The target is a DUF6922 domain-containing protein from the Microgenomates group.

Target sequence: MIPKRLQGVLWSKRVSKLDKKRDAAYIVHQVLAHGGWQDLGWLIRTYGLGRIKRVFLDNPFRGYRPEKLNFAARILLGLKGFDEGKYGQTQLGRSR

Starting nanobody, numbered sequentially rather than by an antibody scheme: EVQLVESGGGLVQAGGSLRLSCVASGINANMEFVAWYRQPPGNERDWVATIFRGKTIFADSVKGRFTVSRDNAKNTLYLQMNSLEPEDTATYYCWDMILDIWGQGTLVTVSS

This is the structural model for those sequences.
């Protein structure tokens, strides 16, 4: 069951119609990219850091601001190398 | 069962310092992912700092004035608050992100 307060982070679909297993890639990326600390707490309790890491790597997502990507990948998930270009929020126009 | 207890709050003049403690009691209280929040009178809880995996991240409003330390032997986190301003007046809470538990809070009042 996904908390209703996450609706502000999970804005592409009603929370009542999301499934934690089927929609894991969407949920993981949206919470990592846009969630606050309480949302991250829920994410970690729900999936575990190991599964979050696997979902993150297996399903690249272009929705991250640079500081959020660095936090999620390197600090939270402990990744040392990954294709950063597949995750940036403004890839088509990004020069910085 | 794990409980978090904050202490160290009190009345202090602007420019002063206080050190808050968050003590975890109970088996399996690891405190690997903990946050400090504060609730000013009549307002919502505001994030102050998060401690996880040996890192500390601070809210901009307290960055440079607050620091965190830990005593693993005592399962205690410390929040050192320096250069306190009246705007720092609030009840301060610690929160374990993994266990989803909050302490009871400790009141800090900063007078002009």
């Amino acid at each position: 069951m996904i908390p209703k307060r996450l609706q502000g982070v999970l804005w592409s679909k009603r929370v009542s119609k999301l499934d934690k297993k089927r929609d894991a890639a969407y949920i993981v990326h949206q919470v990592l990219a846009h969630g606050g600390w309480q949302d991250l707490g829920w994410l970690i309790r729900t999936y575990g850091l190991g599964r979050i890491k696997r979902v993150f790597l297996d399903n690249p997502f272009r929705g991250y601001r640079p500081e959020k990507l660095n936090f999620a990948a390197r600090i939270l998930l402990g990744l040392k190398g990954f294709d950063e270009g597949k995750y940036g929020q403004t890839q088509l126009g990004r020069s910085r | 069962e794990v409980q978090l207890v904050e202490s160290g709050g009190g009345l202090v003049q602007a420019g002063g310092s206080l050190r808050l403690s968050c003590v975890a009691s109970g088996i399996n209280a690891n405190m690997e992912f903990v946050a400090w929040y504060r609730q000013p009178p009549g307002n919502e809880r505001d994030w102050v700092a998060t401690i996880f995996r040996g890192k500390t991240i601070f809210a901009d409003s307290v960055k440079g004035r607050f620091t965190v330390s830990r005593d693993n032997a005592k399962n205690t986190l410390y929040l050192q608050m320096n250069s306190l301003e009246p705007e720092d007046t609030a009840t301060y809470y610690c929160w374990d992100m993994i266990l989803d538990i909050w302490g009871q809070g400790t009141l800090v009042t900063v007078s002009s």

All structures and outcomes here are computed predictions, untested by experiment.

The first round makes F52H and I57R in CDR2 and I98L in CDR3, and predicted affinity falls sharply. In the starting design, the binder's Phe52 and Ile57 share the target's Trp37 and Phe71, while Ile98 rests on target Ile44. The variant has no reliable pose, but two polar side chains probably suit this greasy surface poorly.

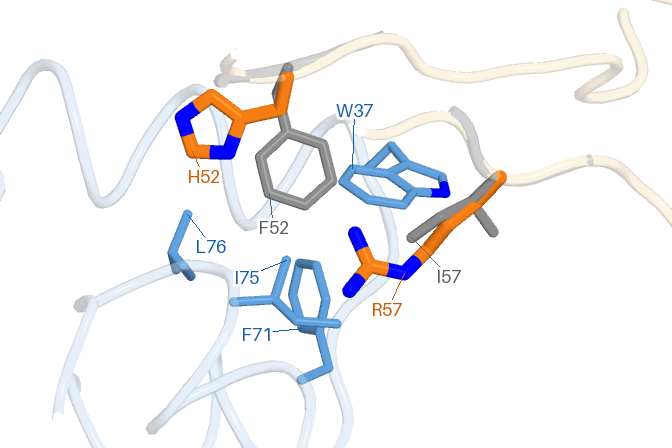
F52H and I57R overlaid on the earlier pose near target Trp37, Phe71 and Ile75, with old side chains gray, new ones orange and target residues blue. Dashes in these pictures mark polar contacts in a single prediction; the text counts only contacts that most of the models share.

With N28G, K55Y and I57F, the nanobody is expected to be a much stronger binder, and this becomes the current lead. Binder position 28, in CDR1, stays clear of the target. Tyr55 takes over the lysine's place on target Ile75, and Phe57 keeps target Trp37 and Phe71 while also reaching Ile75. The binder's Tyr37 and Trp102 pick up target Gln38. Broader aromatic cover of a hydrophobic patch is a plausible reason, though the swaps share the credit.

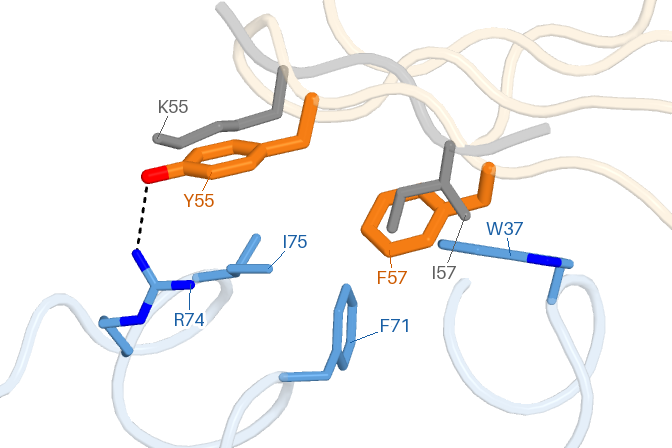
I57F and K55Y beside target Trp37, Phe71, Arg74 and Ile75.

Next come N30R, M97L, I98L and L99I, and predicted affinity falls. The binder's Met97 lay against target Trp37, Leu40 and Gly41; Leu97 retains only the backbone hydrogen bond to target Arg45. Leu98 still meets target Ile44, and binder positions 30 and 99 contribute little. Binder Phe33 moves onto target Trp37 as Phe52 leaves it, apparently without making up for the lost packing.

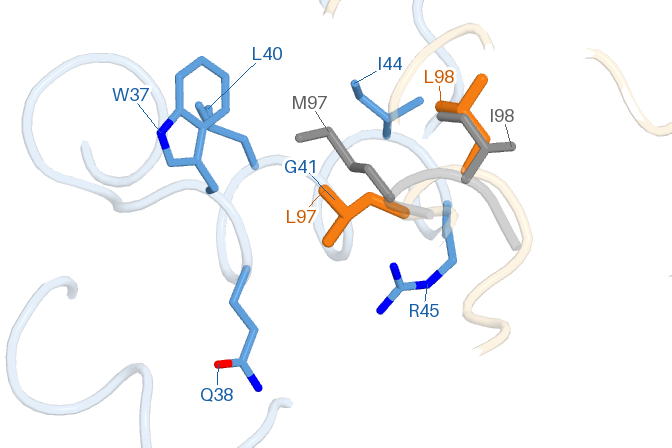
M97L and I98L among target Trp37, Leu40, Gly41, Ile44 and Arg45.

T50R, F52S and D100N together give what is expected to be a far weaker binder, with no dependable pose. In the current lead, Thr50 hydrogen-bonds to target Trp37, Phe52 spans the hydrophobic patch, and Asp100 forms a salt bridge with target Arg45. Crowding the first site, hollowing out the second and neutralizing the third could each be costly.

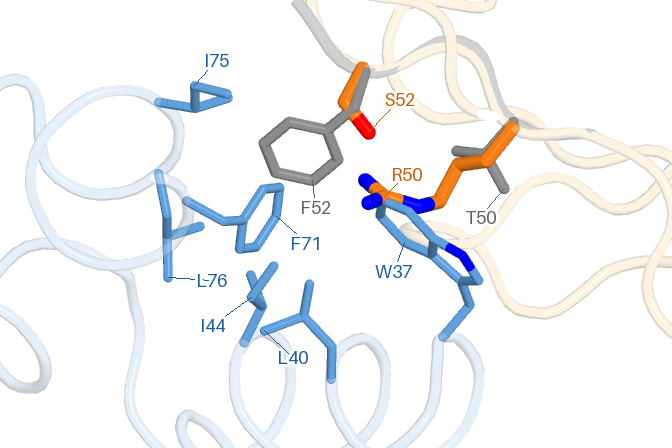
F52S and T50R superimposed on the earlier pose, with target Trp37, Phe71, Ile75 and Leu76.

The following round pairs M97L with L99T in CDR3. Predicted affinity rises, and both swaps are carried forward. This time the binder's Leu97 packs against target Trp37 and Gly41 and holds the backbone bond to Arg45, giving up only Leu40. Thr99, like the leucine before it, has no lasting contact. The contacts do not explain the gain, but the contrast with the third round suggests that Leu97's fit depends on the swaps around it.

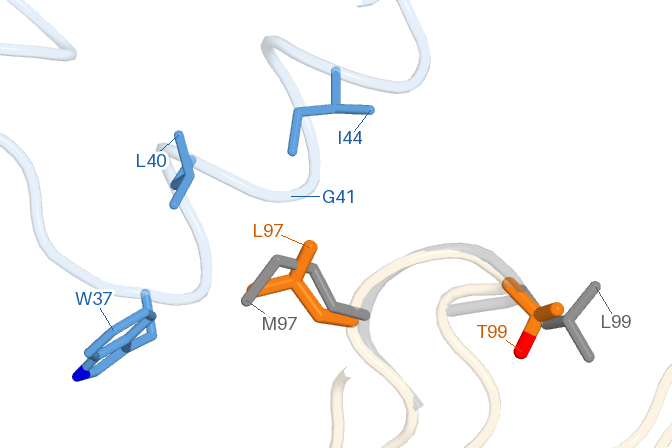
M97L and L99T, shown with target Trp37, Leu40, Gly41 and Ile44.

Combining F52Y, F57L, I98F and D100E sends predicted affinity steeply down. The swaps look conservative, yet they alter both binder rings on target Phe71, the contact with target Ile44 and the reach of the acid paired with target Arg45. No trustworthy pose emerges to show which matters most.

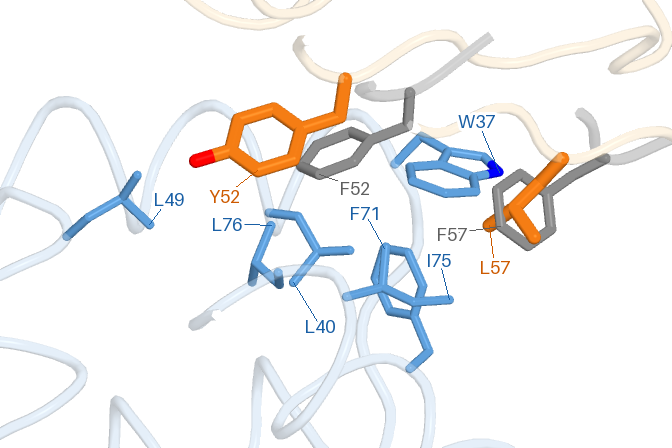
F52Y and F57L near target Trp37, Phe71, Ile75 and Leu76.

A much weaker binder is also expected from F52A, R53F and D100Y. The current lead's Arg53 hydrogen-bonds to the backbone of target Ile75 and Leu76, which a phenylalanine side chain cannot do. The other swaps remove the binder's ring at 52 and its charge at 100. The pose is uncertain, so these losses are inferred from chemistry.

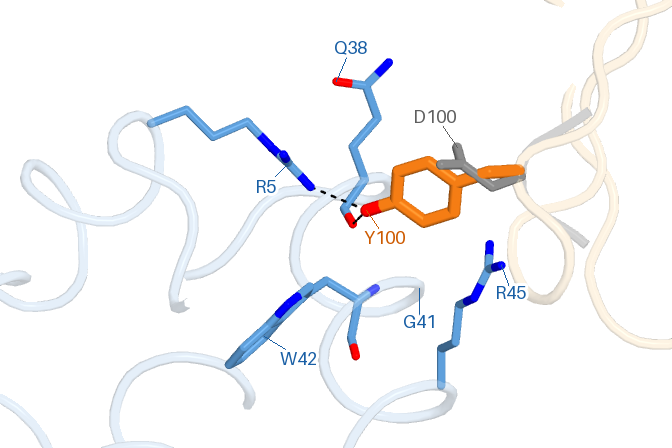
D100Y with target Arg5, Gln38, Trp42 and Arg45.

L97P with I98Y leaves predicted affinity about level, and the current lead stays. The binder's Pro97 loses the packing on target Trp37 and Gly41 but preserves the backbone bond to Arg45, and Tyr98 still lies on target Ile44. Binder Phe33 gains target Trp37 and Ile44, perhaps compensating as Phe52 slips off Trp37 and Phe71.

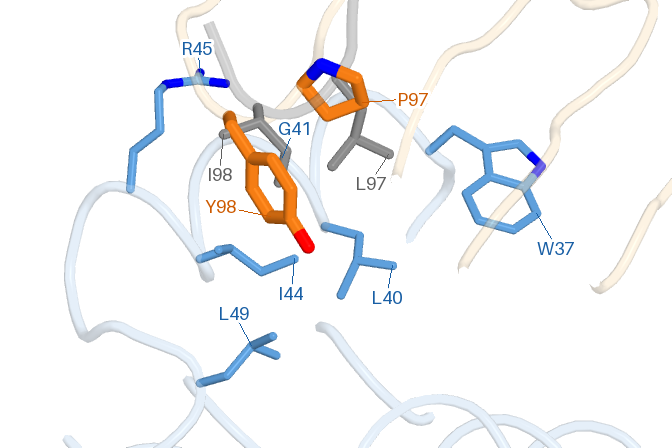
L97P and I98Y alongside target Trp37, Gly41, Ile44 and Arg45.

When T50A and F52W are made, predicted affinity drops a long way. The binder's Ala50 touches target Trp37 but cannot hydrogen-bond to it. Trp52 reaches target Ile44 and Leu49 and bonds to the Ile75 backbone, yet it leaves Phe71, and binder Arg53 loses its own bond to Ile75. The larger ring's new contacts seem not to repay those losses.

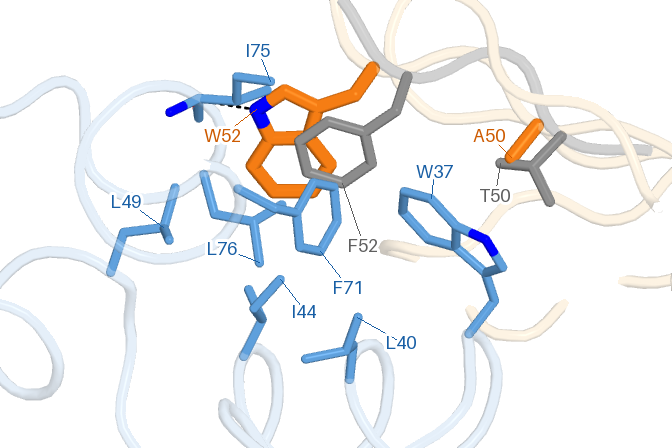
F52W and T50A amid target Trp37, Ile44, Leu49, Phe71 and Ile75.

The variant carrying Y55F and L97Y is expected to bind far more weakly. Both new binder residues keep their predecessors' contacts, Phe55 with target Ile75 and Tyr97 with target Trp37, Gly41 and Arg45. Elsewhere, binder Thr50 loses its hydrogen bond to target Trp37, and Phe52 leaves Trp37 and Phe71. A bulky ring at 97 may disturb the fit around the tryptophan, although the missing hydroxyl at 55 could also count.

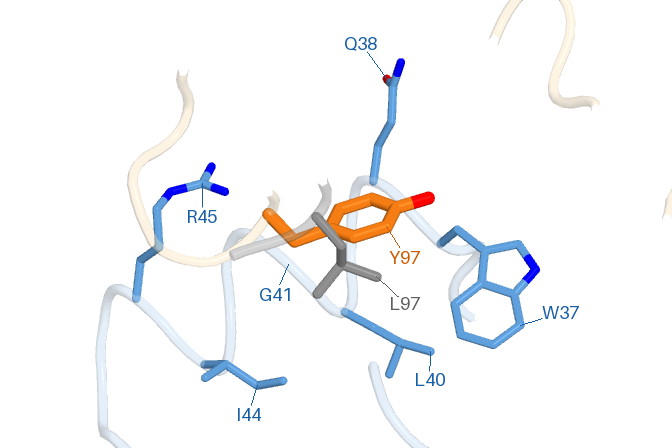
L97Y facing target Trp37, Gln38, Gly41 and Arg45.

Another round brings Y55E, L97Y, I98Y and D100P, with a large fall in predicted affinity. Binder Tyr97 adds target Gln38, but the same Thr50 and Phe52 contacts disappear, strengthening the suspicion about bulk at 97. Tyr98 stays on target Ile44, Glu55 sets a charge against the nonpolar target Ile75, and Pro100 touches target Arg45 without a salt bridge.

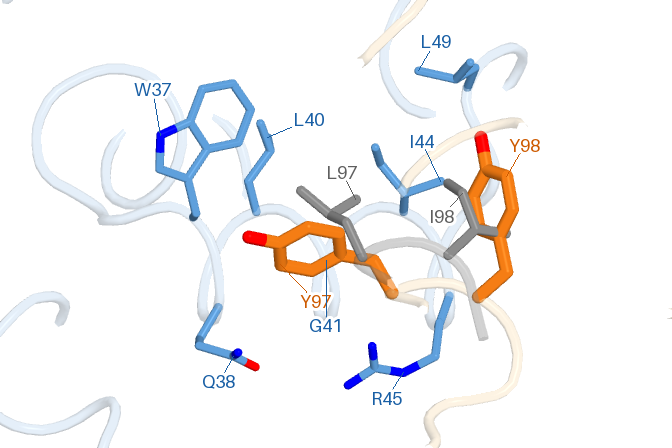
L97Y and I98Y next to target Trp37, Gln38, Ile44 and Arg45.

T50Y and F52Y make for a far weaker predicted binder. The binder's Tyr50 packs on target Trp37 without threonine's hydrogen bond, and framework Trp47 loses touch with that tryptophan. Tyr52 bonds to the backbone of target Leu76 but abandons Trp37 and Phe71. Two enlarged neighbours probably crowd this part of the interface.

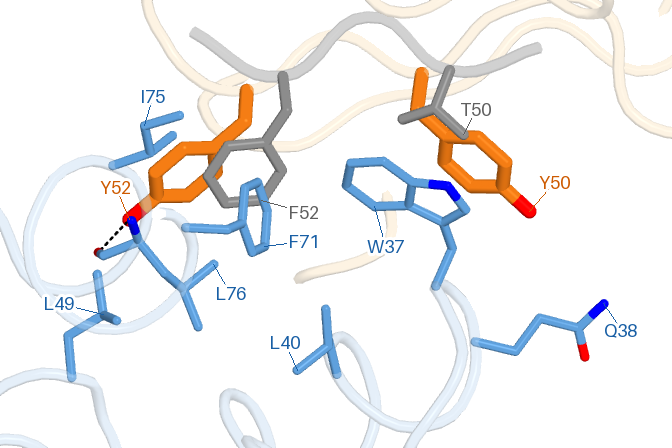
F52Y and T50Y with target Trp37, Phe71, Ile75 and Leu76.

Predicted affinity falls heavily under T50S, F52Y, Y55R and D100G. Binder Ser50 preserves the hydrogen bond to target Trp37, and Arg55 still meets target Ile75. Tyr52 again bonds to the target's Leu76 backbone and misses Phe71, while binder Arg53 loses both backbone bonds, perhaps through competition with the tyrosine. Gly100 merely grazes target Arg45, so the salt bridge goes too.

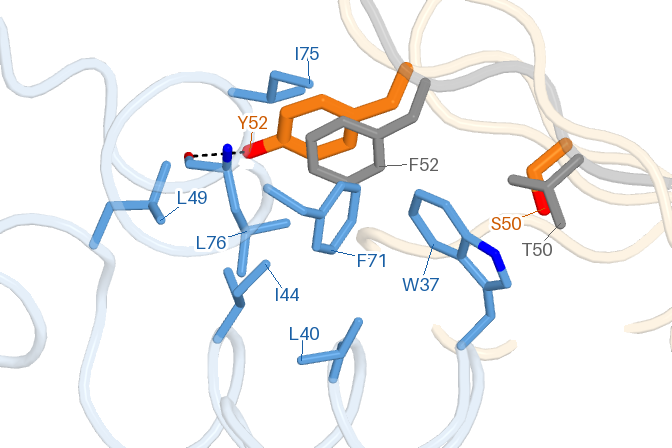
F52Y and T50S by target Trp37, Phe71, Ile75 and Leu76.

The set E32L, V34N, G54E and I98L is expected to give a stronger binder, and it becomes the current lead. Only Leu98 steadily touches the target, on Ile44 as isoleucine did. Binder Phe33, flanked by two of the swaps, gains target Trp37, Leu40 and Ile44, while Phe52 releases Trp37 and Phe71 and Arg53 releases Leu76. The swaps may reseat CDR1, but similar Phe33 shifts appear in weaker predicted binders, so the cause remains open.

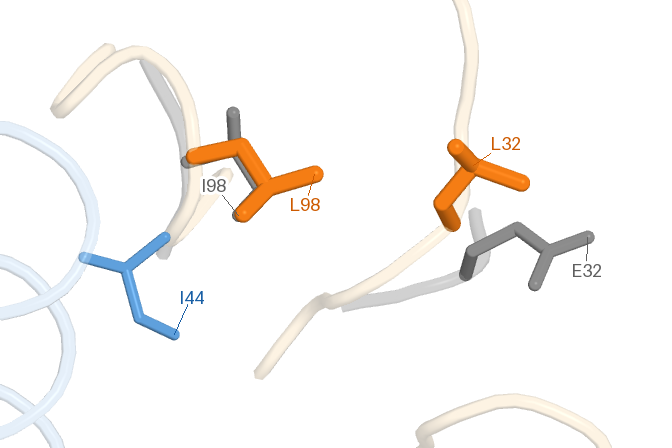
I98L and E32L, with target Ile44.

After L97F and D100E, predicted affinity is much lower. The binder's Glu100 bridges to both target Arg5 and Arg45. Phe97, however, trades target Gly41 and the backbone bond to Arg45 for contact with Gln38, and binder Thr50 loses its bond to target Trp37. This echoes Tyr97 and suggests that an extra salt bridge cannot rescue a large ring here.

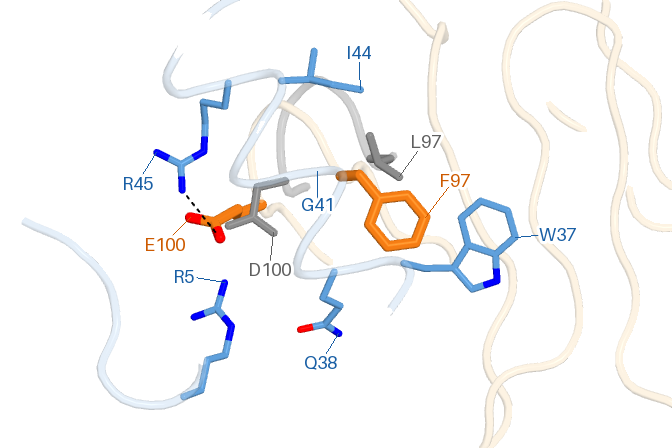
L97F and D100E among target Arg5, Trp37, Gln38, Gly41 and Arg45.

F33V, T50I, Y55F and D100E yield a far weaker expected binder whose pose cannot be placed with confidence. The current lead's Phe33 covers target Trp37, Leu40, Ile44 and Leu76, probably too much ground for valine. Isoleucine at binder position 50 also lacks the hydroxyl that bonds to target Trp37. The two subtler swaps cannot be judged separately.

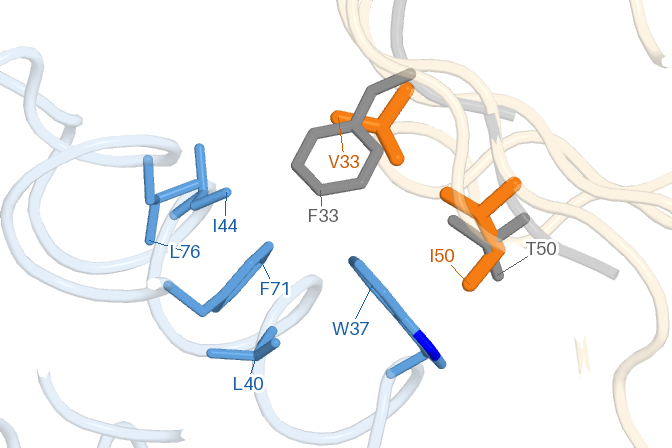
F33V and T50I near target Trp37, Leu40, Ile44 and Leu76.

Reworking CDR2 with T50P, F52M, R53G and F57W cuts predicted affinity sharply. Binder Trp57 adds target Ile75, and Met52 exchanges Ile75 for Phe71. But Pro50 and Gly53 give up the hydrogen bonds to target Trp37 and Ile75, and binder Phe33 and Leu97 both come off Trp37. Losing so much around that tryptophan likely outweighs the new packing.

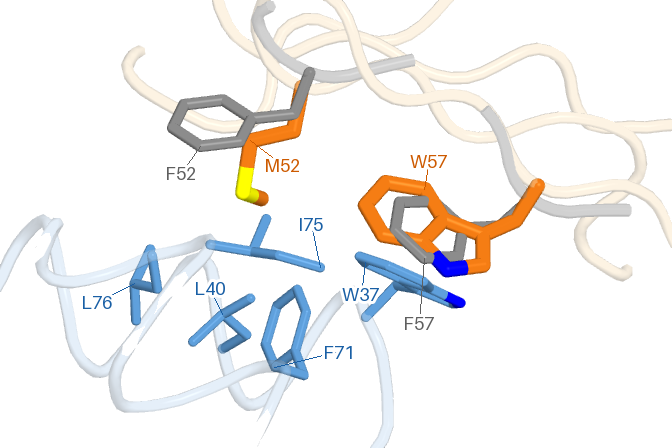
F57W and F52M against target Trp37, Phe71, Ile75 and Leu76.

With F33L and L98G, binding is predicted to weaken greatly. The binder's Leu33 keeps target Trp37 but lets go of Leu40, Ile44 and Leu76. Gly98 has no side chain to lay on target Ile44, and binder Leu97 shifts there at the expense of Trp37. Both smaller residues seem to leave hydrophobic surface uncovered.

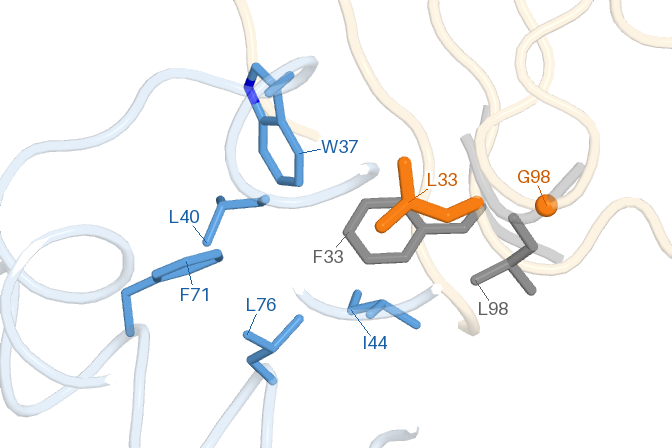
F33L and L98G with target Trp37, Leu40, Ile44 and Leu76.

F33Y together with Y55V lowers predicted affinity. Binder Val55 still touches target Ile75, but Tyr33 makes no stable contact at all, possibly because its hydroxyl is unwelcome on the nonpolar surface phenylalanine occupied. Binder Leu97 and Leu98 also lose target Trp37 and Ile44, respectively.

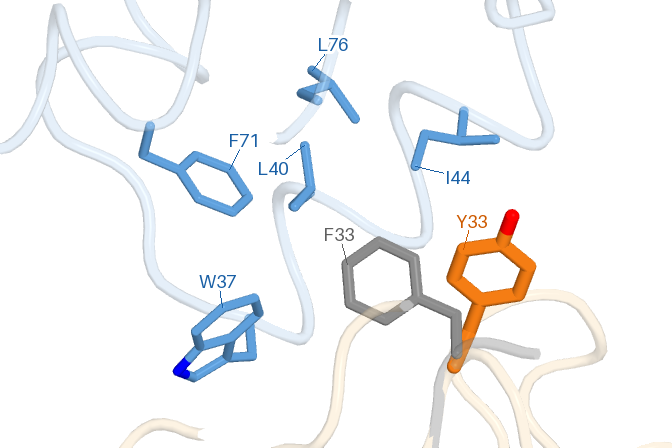
F33Y beside target Trp37, Leu40, Ile44 and Leu76.

The best design overall is therefore the lead from round fourteen, carrying N28G, E32L, V34N, G54E, K55Y, I57F, M97L, I98L and L99T. It has a confidently modelled interface and is expected to bind far more strongly than the starting nanobody.

Final sequence: EVQLVESGGGLVQAGGSLRLSCVASGIGANMLFNAWYRQPPGNERDWVATIFREYTFFADSVKGRFTVSRDNAKNTLYLQMNSLEPEDTATYYCWDLLTDIWGQGTLVTVSS

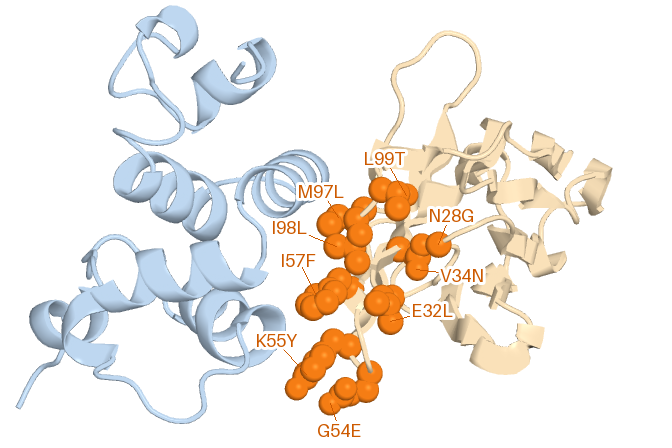
The final complex, with the target pale blue, the binder pale orange and side chains that differ from the start as orange spheres.

The predictions favor a binder that surrounds the target's Trp37 and covers the nearby hydrophobic surface of Leu40, Ile44, Phe71, Ile75 and Leu76. On the binder, that means phenylalanine at 33, 52 and 57 and tyrosine at 55, supported by Trp47 and Trp95 on target Trp37 and by Tyr37 on target Gln38. Binder position 97 suits a moderate nonpolar side chain such as leucine, lying against target Gly41, and 98 suits a hydrophobic one that reaches target Ile44. Polar anchors complete the fit: binder Thr50 to target Trp37, Arg53 to the target's Ile75 backbone, and both Asp100 and the backbone of 97 to target Arg45.

The predictions disfavor large aromatics at binder position 97, replacing Phe33 or Phe52 even with tyrosine, glycine at 98, and giving up the polar anchors. Since every round changes several residues, these preferences rest on patterns across variants. Throughout, new contacts tend not to pay when they come at the cost of the existing packing and hydrogen bonds around target Trp37 and Ile75.